The target is the HTH cro/C1-type domain-containing protein from Ligilactobacillus agilis.

Target sequence: MFDSKNRVRELRLNYKMTQDDLANILNVKRNQVSRIETGQRALTLENMWVLADYFHVSIDYLVGRDDYI

Starting nanobody, numbered sequentially along the chain: QVQLQESGGGLVQAGGSLRLSCTTSGLTSSIYKMSWFRQAPGEEREFVGAIDVRDGDTDYADSVKGRFTISRDNAKNTFYLQMNSLKTEDTAVYYCAAEVLLGPGSSLVEEYWGQGTQVTVSS

Predicted complex (target, then binder):
């Protein structure tokens, strides 16, 4: 079963960023970042690539499949 | 800084209602987003709902959508979680968490948490 869990909110707050900051990085609206963070909208592959690179973590860590960065 | 205190928890029968309050103090005009989370014993903390302070946009977890409503009263520096049609699986400690902007024009954010309030739903 697909699990939409991810660490986007945790990583954003660890970097002390607003949802607007991530929206600009992903070129989406802020409310879409909010819905990604709460699991109501899935990350696209492009989102995963950009955010894993930005936060210096693996995609597995980003999407909650692994506990190791 | 910002301080948060939850209240309004208690024991309620299934199908009943409760309203939780998150009273804020300190630099409350800098609160950007208020979220509610819950945690049952032995489980991970679960998102319940959130409100964006600037535009009033709300989001809710699917498990509570249509039953729970977030609102605020600016005059009282208080955010509310109205919980209707409560189920036994809603039993948890409920927390409010605020995201606060660190200064005028700043994009830097800090997160503050309340201590939690227990909600117990009996069958």
């Amino acid at each position: 079963m697909f699990d939409s869990k991810n660490r986007v909110r945790e990583l954003r707050l660890n970097y002390k960023m607003t949802q607007d900051d991530l929206a600009n990085i992903l070129n989406v609206k802020r409310n879409q970042v909010s819905r990604i963070e709460t699991g109501q909208r899935a990350l696209t592959l492009e989102n995963m690539w950009v955010l894993a690179d930005y936060f210096h973590v693996s995609i597995d860590y980003l999407v909650g499949r692994d506990d190791y960065i | 800084q910002v301080q948060l205190q939850e209240s309004g928890g208690g024991l309620v029968q299934a199908g009943g209602s409760l309203r939780l309050s998150c009273t804020t103090s300190g630099l409350t005009s800098s609160i950007y987003k208020m979220s509610w989370f819950r945690q049952a014993p032995g489980e991970e903390r679960e998102f319940v709902g959130a409100i964006d302070v600037r535009d009033g946009d709300t989001d809710y977890a699917d498990s509570v959508k249509g039953r729970f409503t977030i609102s605020r009263d600016n005059a009282k520096n208080t955010f509310y979680l109205q919980m209707n049609s409560l189920k036994t699986e809603d039993t948890a400690v409920y927390y409010c968490a605020a995201e606060v902007l660190l200064g005028p024009g700043s994009s830097l954010v800090e997160e503050y948490w309340g201590q939690g309030t227990q909600v117990t739903v009996s069958s």

All structures and binding outcomes here are computed predictions, not measurements.

## Step 1: Y32R + D52Q

The starting nanobody is our baseline. Its Y32, in CDR1, rests against target T18 and hydrogen-bonds to the backbone of Q19, while D52, in CDR2, forms a salt bridge with target R30. What should we expect from Y32R + D52Q?

Much weaker predicted binding, with no reliable placement on the target. Removing an acid and adding a base plausibly suits this arginine-rich surface poorly. The baseline stays.

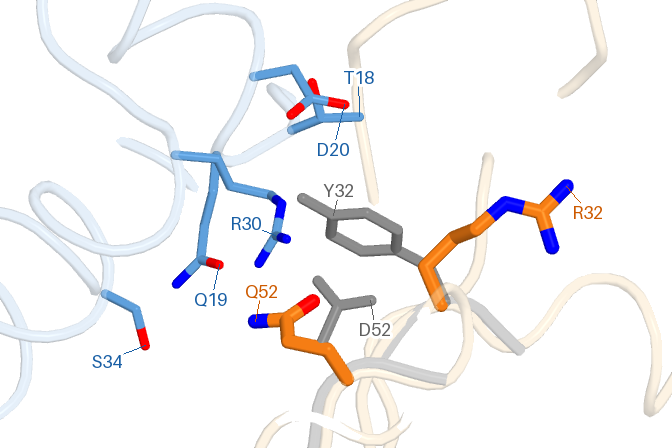
Y32R + D52Q overlaid on the baseline pose near target T18, Q19 and R30, with old side chains gray, new ones orange and target residues blue. Dashes in these pictures mark polar contacts in a single prediction; some don't hold up in repeat predictions, and the text doesn't count them.

## Step 2: Y32F + L101F

Binder Y32 lies against target T18, which L101 in CDR3 only grazes. How does Y32F + L101F compare with the baseline?

It is predicted to bind far worse, and its docking is uncertain. Position 32 keeps its ring and position 101 gains one, but the contacts don't explain the drop. Neither edit is kept.

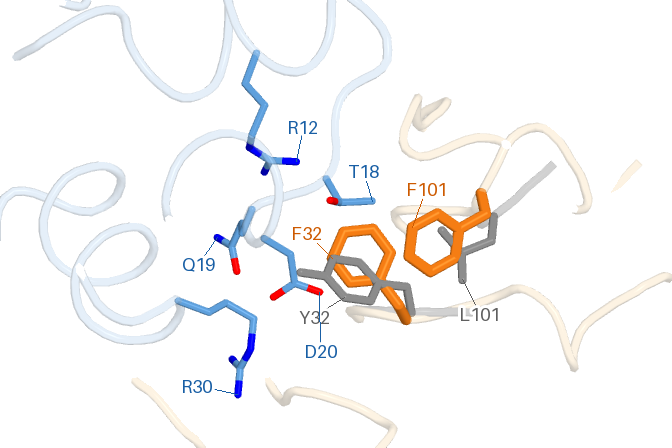
Y32F + L101F overlaid on the baseline pose near target T18 and Q19.

## Step 3: D55G + D59S

In CDR2, D55 pairs with target R30, while D59 pairs with target R35 and hydrogen-bonds to S34. Does D55G + D59S do anything to binding?

Yes, it sharply weakens predicted binding, leaving no dependable complex. Neither glycine nor serine can offset an arginine's charge, so lost salt bridges are the likely cost. We keep both aspartates.

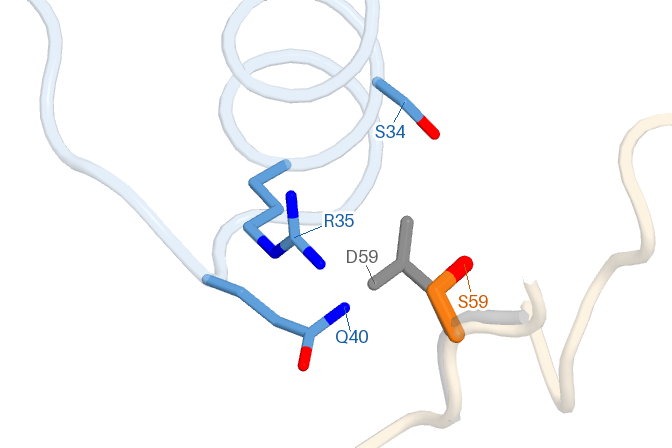
D59S overlaid on the baseline pose near target S34, R35 and Q40.

## Step 4: R54N + D57N

Binder R54 forms a salt bridge with target D20 but sits near the like charge of R30. Binder D57 pairs with target R35. Is R54N + D57N a stronger or weaker candidate?

Much weaker, the prediction suggests, with no convincing fit. Asparagine has roughly aspartate's shape without its charge, and any relief from repulsion at 54 may be outweighed by the lost attractions. The baseline holds.

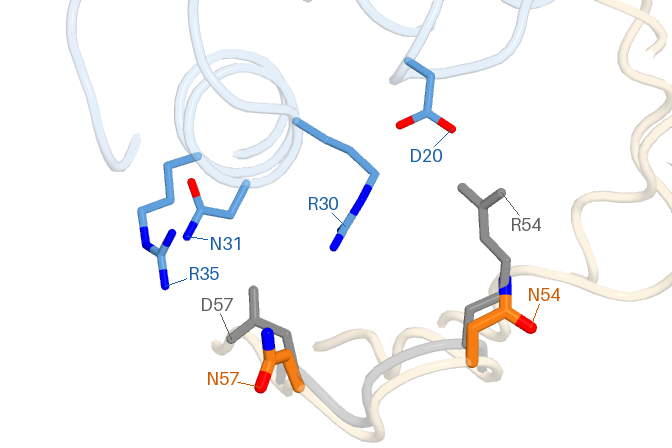
R54N + D57N overlaid on the baseline pose near target D20, R30 and R35.

## Step 5: D57S + L101R

Binder D57 is a partner for target R35, and L101 brushes target T18. Does D57S + L101R sacrifice binding strength?

Yes, a great deal of predicted strength, and the docking becomes unreliable. Both edits make the binder more positive, which probably works against it on this basic surface. Both are dropped.

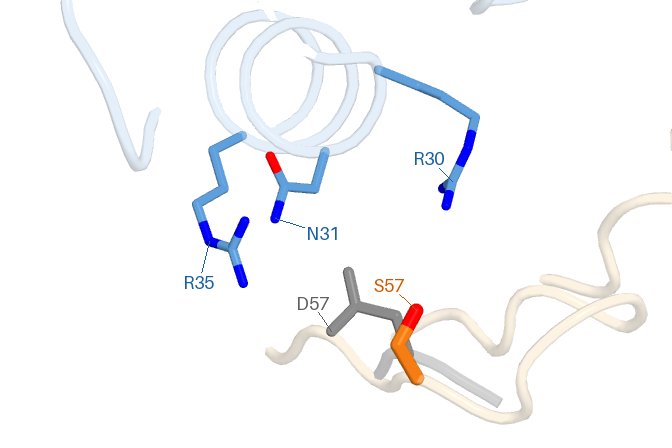
D57S overlaid on the baseline pose near target R30, N31 and R35.

## Step 6: D55E + E99D

Binder D55 pairs with target R30. In CDR3, E99 forms salt bridges with target R9 and R12 and leans on L13. What is the likely result of D55E + E99D?

Greatly diminished binding is predicted, without a clear binding position. The charges are unchanged, but one side chain grows and the other shrinks, suggesting that reach matters at one or both sites. The baseline stays.

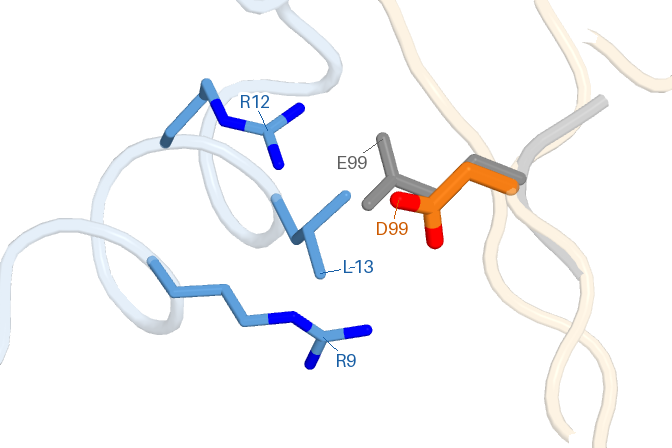
E99D overlaid on the baseline pose near target R9, R12 and L13.

## Step 7: Y32S + S107H

Binder Y32 contacts target T18 and Q19, while S107 in CDR3 skims target K16, M17, T18 and D21. How does Y32S + S107H measure up?

It is predicted to bind better and becomes the baseline. S32 makes no lasting contact, and H107 touches the same residues just as lightly. Binder V109 gains packing against target K16, while E99 loses its salt bridge to R9. These shifts don't clearly explain the gain, but the tyrosine's contacts appear dispensable.

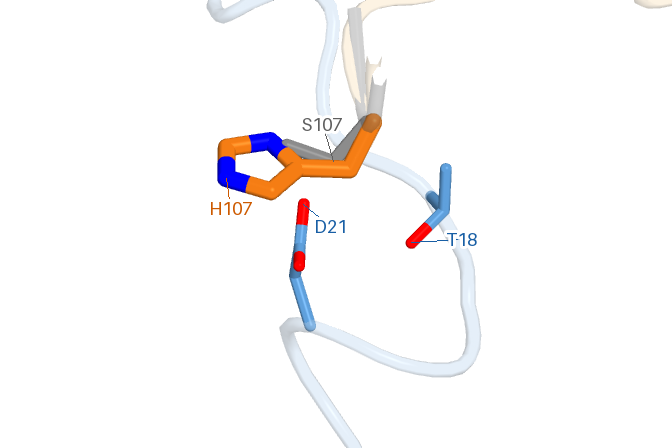
S107H beside target T18 and D21.

## Step 8: S35T + D55S

Binder S35, in CDR1, only just reaches target R9, and D55 pairs with target R30. Does S35T + D55S make a difference?

Yes, predicted binding falls steeply and no trustworthy pose emerges. Losing the acid beside R30 is a likely cause, although threonine's branch could also fit poorly at 35. Neither edit carries forward.

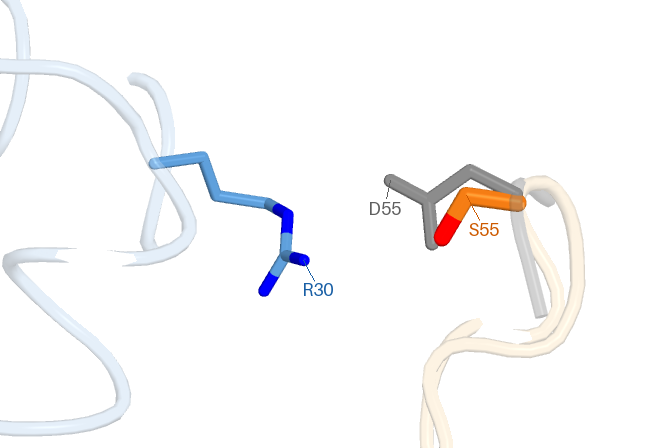
D55S overlaid on the baseline pose near target R30.

## Step 9: S35R + V109G

Binder S35 grazes target R9. V109, in CDR3, makes a backbone-to-backbone hydrogen bond with target K16 and nestles against K16 and T18. Would S35R + V109G be stronger or weaker?

Far weaker in the prediction, with its placement unresolved. The new arginine may repel R9, while glycine removes the packing side chain and could loosen the loop. The baseline is unchanged.

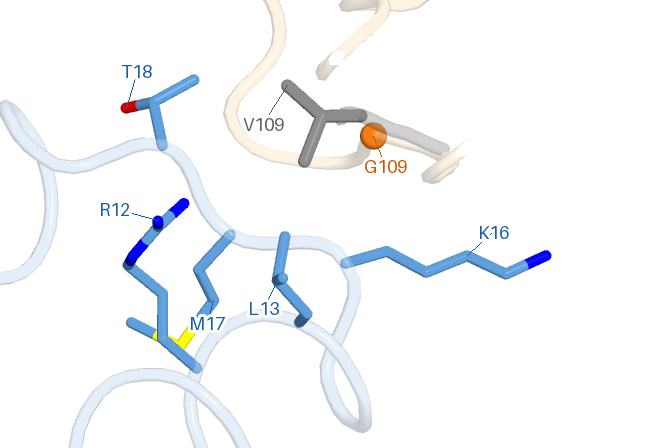
V109G overlaid on the baseline pose near target K16, M17 and T18.

## Step 10: D52H + V109P

Binder D52 lies against target R30 in a salt bridge, and V109 bonds to the backbone of target K16. Does D52H + V109P cost binding strength?

Yes, the predicted cost is large, and the complex is poorly defined. Histidine lacks the negative charge. Proline has no backbone NH and restricts the loop's shape, so it may disrupt the pairing with K16. Both edits are discarded.

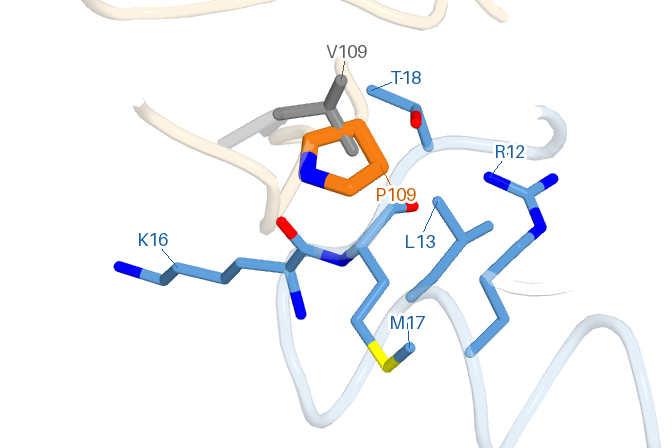
V109P overlaid on the baseline pose near target K16, M17 and T18.

## Step 11: D59A + L108I

In the current baseline, D59 hydrogen-bonds to target T38, and L108 in CDR3 rests on target K16. What is expected of D59A + L108I?

Probably much poorer binding, with no credible docking. Alanine cannot make the side-chain hydrogen bond, and isoleucine changes the shape presented to K16. Either could matter, and the baseline stays.

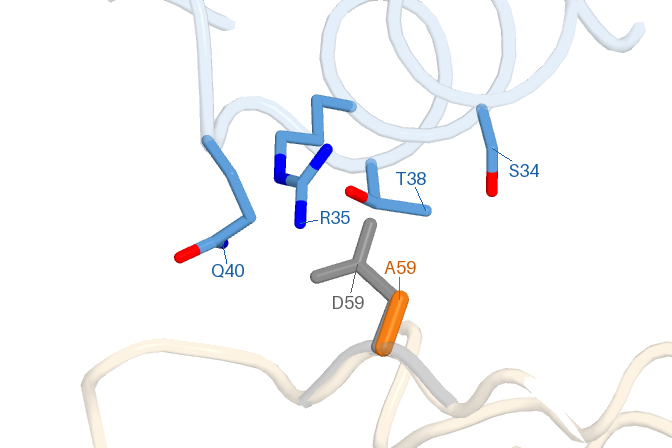
D59A overlaid on the baseline pose near target S34, R35, T38 and Q40.

## Step 12: K33V + S35R

In CDR1, K33 hydrogen-bonds to target Q19 and S34, despite the positive R30 nearby. Binder S35 brushes target R9. How does K33V + S35R compare?

It is predicted to bind far worse, with no settled orientation. Valine cannot replace lysine's hydrogen bonds, and arginine at 35 again risks repelling R9. We keep neither.

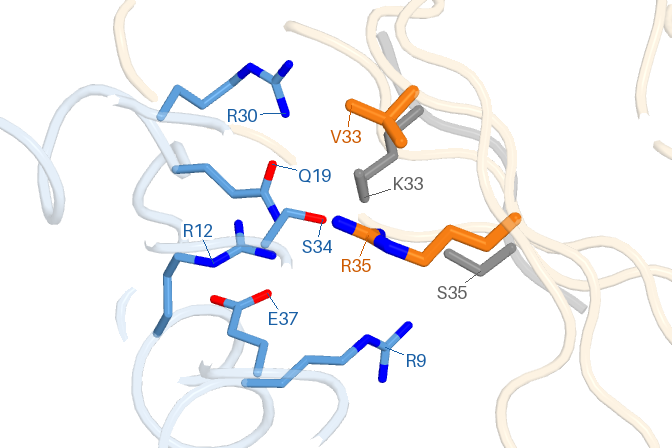
K33V + S35R near target R9, Q19, R30 and S34.

## Step 13: D59N + L108I

Binder D59 hydrogen-bonds to target T38, and L108 contacts target K16. Does D59N + L108I affect binding?

Yes, predicted binding drops heavily and the pose is again doubtful. Asparagine can still form hydrogen bonds, so the charge at 59 may be what counts. However, step 11 also contained L108I, which could explain both results. The baseline holds.

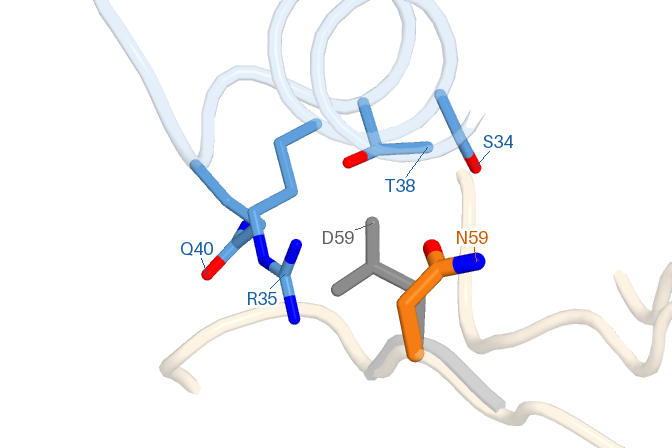
D59N overlaid on the baseline pose near target S34, R35, T38 and Q40.

## Step 14: S35L + L108V

Binder S35 hardly reaches target R9, while L108 sits against target K16. Is S35L + L108V a stronger or weaker candidate?

Stronger, by the prediction, and it becomes the baseline. L35 now packs against R9, and V108 keeps the K16 contact. Binder E99 regains its R9 salt bridge, though it also nears the negative target E37, and D59 meets target Q40. Binder F37 loses contact with R9, and K33 loses its hydrogen bond to Q19.

Leucine may suit the hydrocarbon stem of R9, but the gain belongs to the pair of edits.

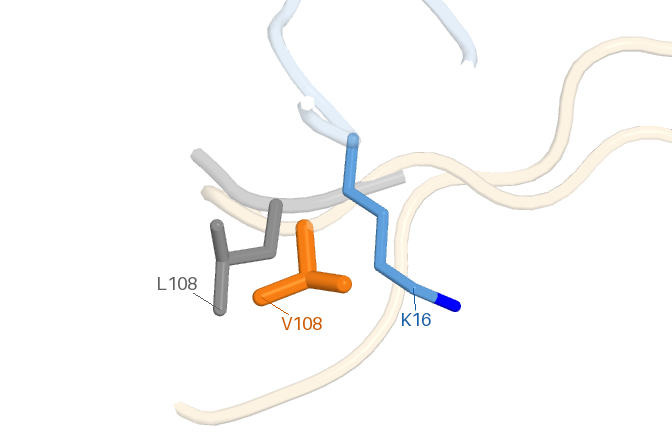
L108V beside target K16.

## Step 15: K33W + M34L

Binder K33 lies along target Q19 and hydrogen-bonds to S34. Its neighbor M34 has no consistent target contact. Does K33W + M34L give up binding strength?

Yes, a lot of it in the prediction. W33 rests on S34 without the hydrogen bond, and L34 stays off the target. Binder D57 loses its salt bridges to R30 and R35, and D59 leaves Q40, suggesting that the bulky ring may displace CDR2. Both edits are dropped.

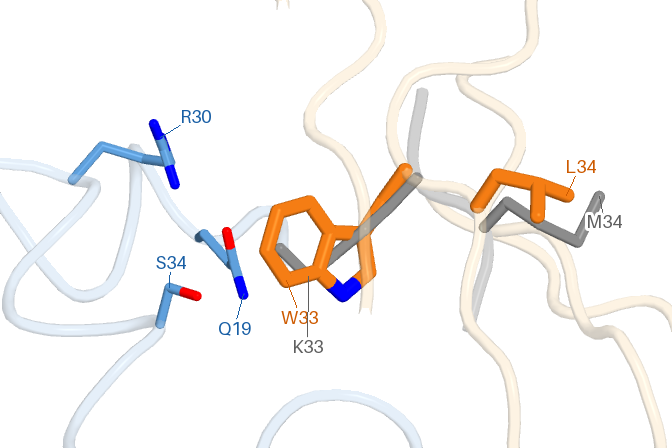
K33W + M34L near target Q19, R30 and S34.

## Step 16: L35E + V109M

Binder L35 packs against target R9. V109 bonds to the backbone of target K16 and fits against K16, M17 and T18. What should L35E + V109M do?

It is expected to weaken binding greatly, and no reliable complex forms. An acid near R9 looks attractive, but it replaces nonpolar packing and might crowd the charge of binder E99. Methionine may also be too long for valine's place. The baseline stays.

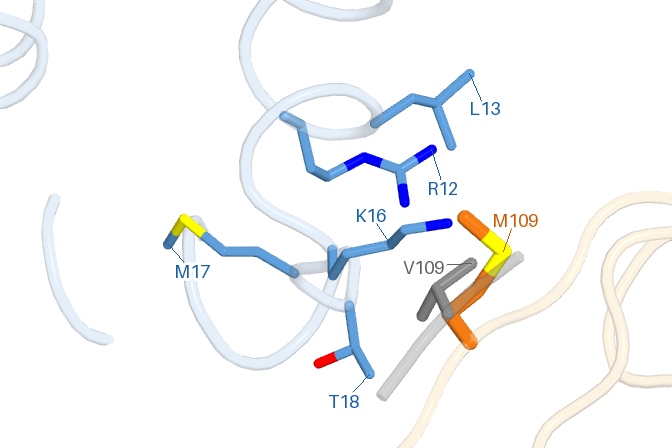
V109M near target K16, M17 and T18.

## Step 17: D55Q + T58A

In CDR2, D55 pairs with target R30, while T58 skims target R35. How does D55Q + T58A fare against the baseline?

Predicted binding is far worse, with uncertain docking. Glycine, glutamate, serine and now glutamine at 55 have all accompanied large losses. That points to a need for a short acid, although each came with a second edit. This pair is set aside too.

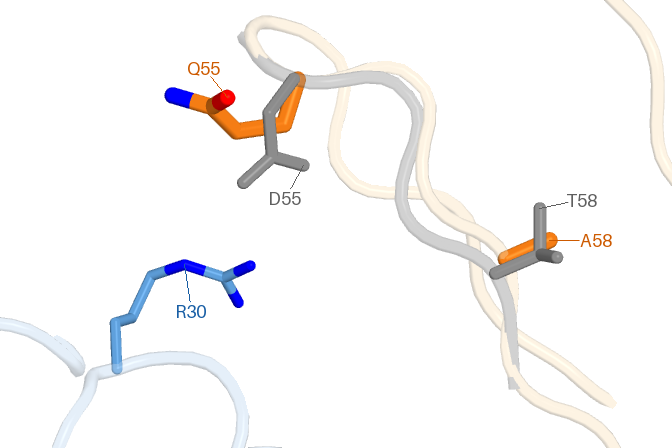
D55Q + T58A overlaid on the baseline pose near target R30.

## Step 18: D57S + H107P

Binder D57 now bridges target R30 and R35, while H107 lightly touches target K16, T18 and D21. Does D57S + H107P change binding?

Yes, it is predicted to weaken it severely, leaving the placement unclear. As in step 5, serine removes a partner for the arginines, and proline may also distort CDR3. The baseline is retained.

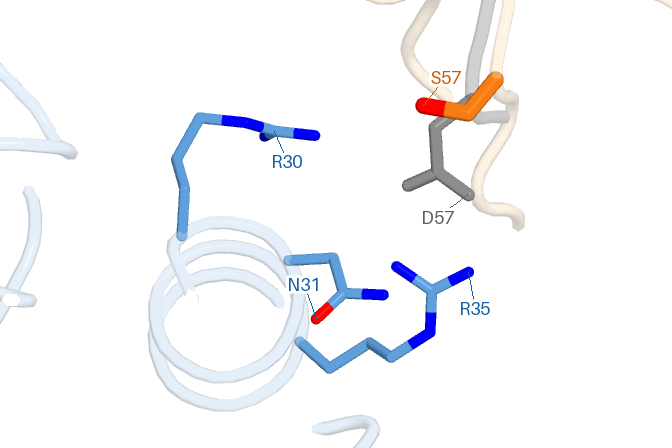
D57S overlaid on the baseline pose near target R30, N31 and R35.

## Step 19: K33R + R54K

Binder K33 rests on target Q19 and hydrogen-bonds to S34. Binder R54 pairs with target D20, and both sit near the positive R30. Would K33R + R54K be stronger or weaker?

Stronger, the prediction says, and both edits are kept. R33 hydrogen-bonds to Q19 as well as S34, while K54 has no stable target contact. Binder D59 trades its T38 hydrogen bond for one to S34 and a salt bridge with R35.

Arginine's broad hydrogen-bonding tip may outweigh its closeness to target R9, R12 and R30. Less repulsion between position 54 and R30 could also contribute.

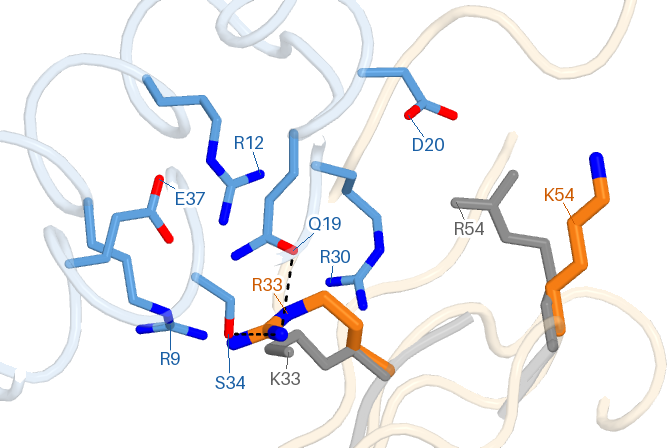
K33R + R54K near target Q19, D20, R30 and S34.

## What this target wants

The best design overall carries Y32S + K33R + S35L + R54K + S107H + L108V. It is predicted to bind far better than the start, with moderate confidence in the modelled interface.

Final sequence: QVQLQESGGGLVQAGGSLRLSCTTSGLTSSISRMLWFRQAPGEEREFVGAIDVKDGDTDYADSVKGRFTISRDNAKNTFYLQMNSLKTEDTAVYYCAAEVLLGPGSHVVEEYWGQGTQVTVSS

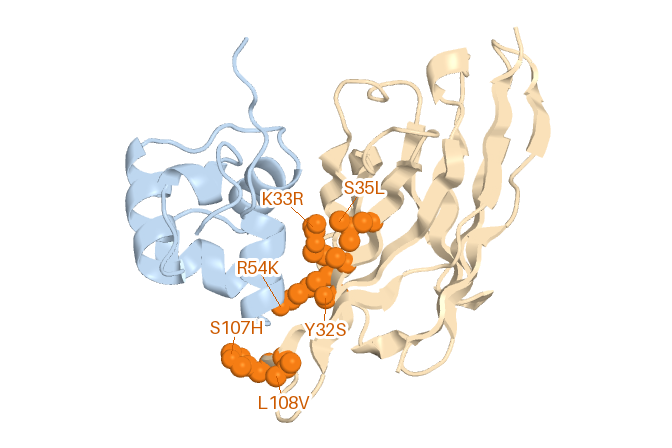
The final complex, with the target pale blue, the binder pale orange and side chains that differ from the start as orange spheres.

Since edits came in pairs, preferences at single positions are inferences. The predictions chiefly favor acids placed to meet the target's basic residues. Binder aspartates at 52, 55, 57 and 59 surround target R30 and R35, while E99, E110 and E111 meet target R9, R12 and K16.

They also favor modest nonpolar side chains: binder L35 against target R9, V108 against K16, and V109 along K16 to T18 with its backbone hydrogen bond intact. Framework F47 covers target T38. Binder position 33 appears to want a long hydrogen-bond donor for target Q19 and S34, whereas the original contacts at 32 and 54 seem expendable.

The predictions argue against neutralizing or resizing the acids that were edited, putting a charge at 35, placing valine or tryptophan at 33, or replacing V109 with glycine, proline or methionine.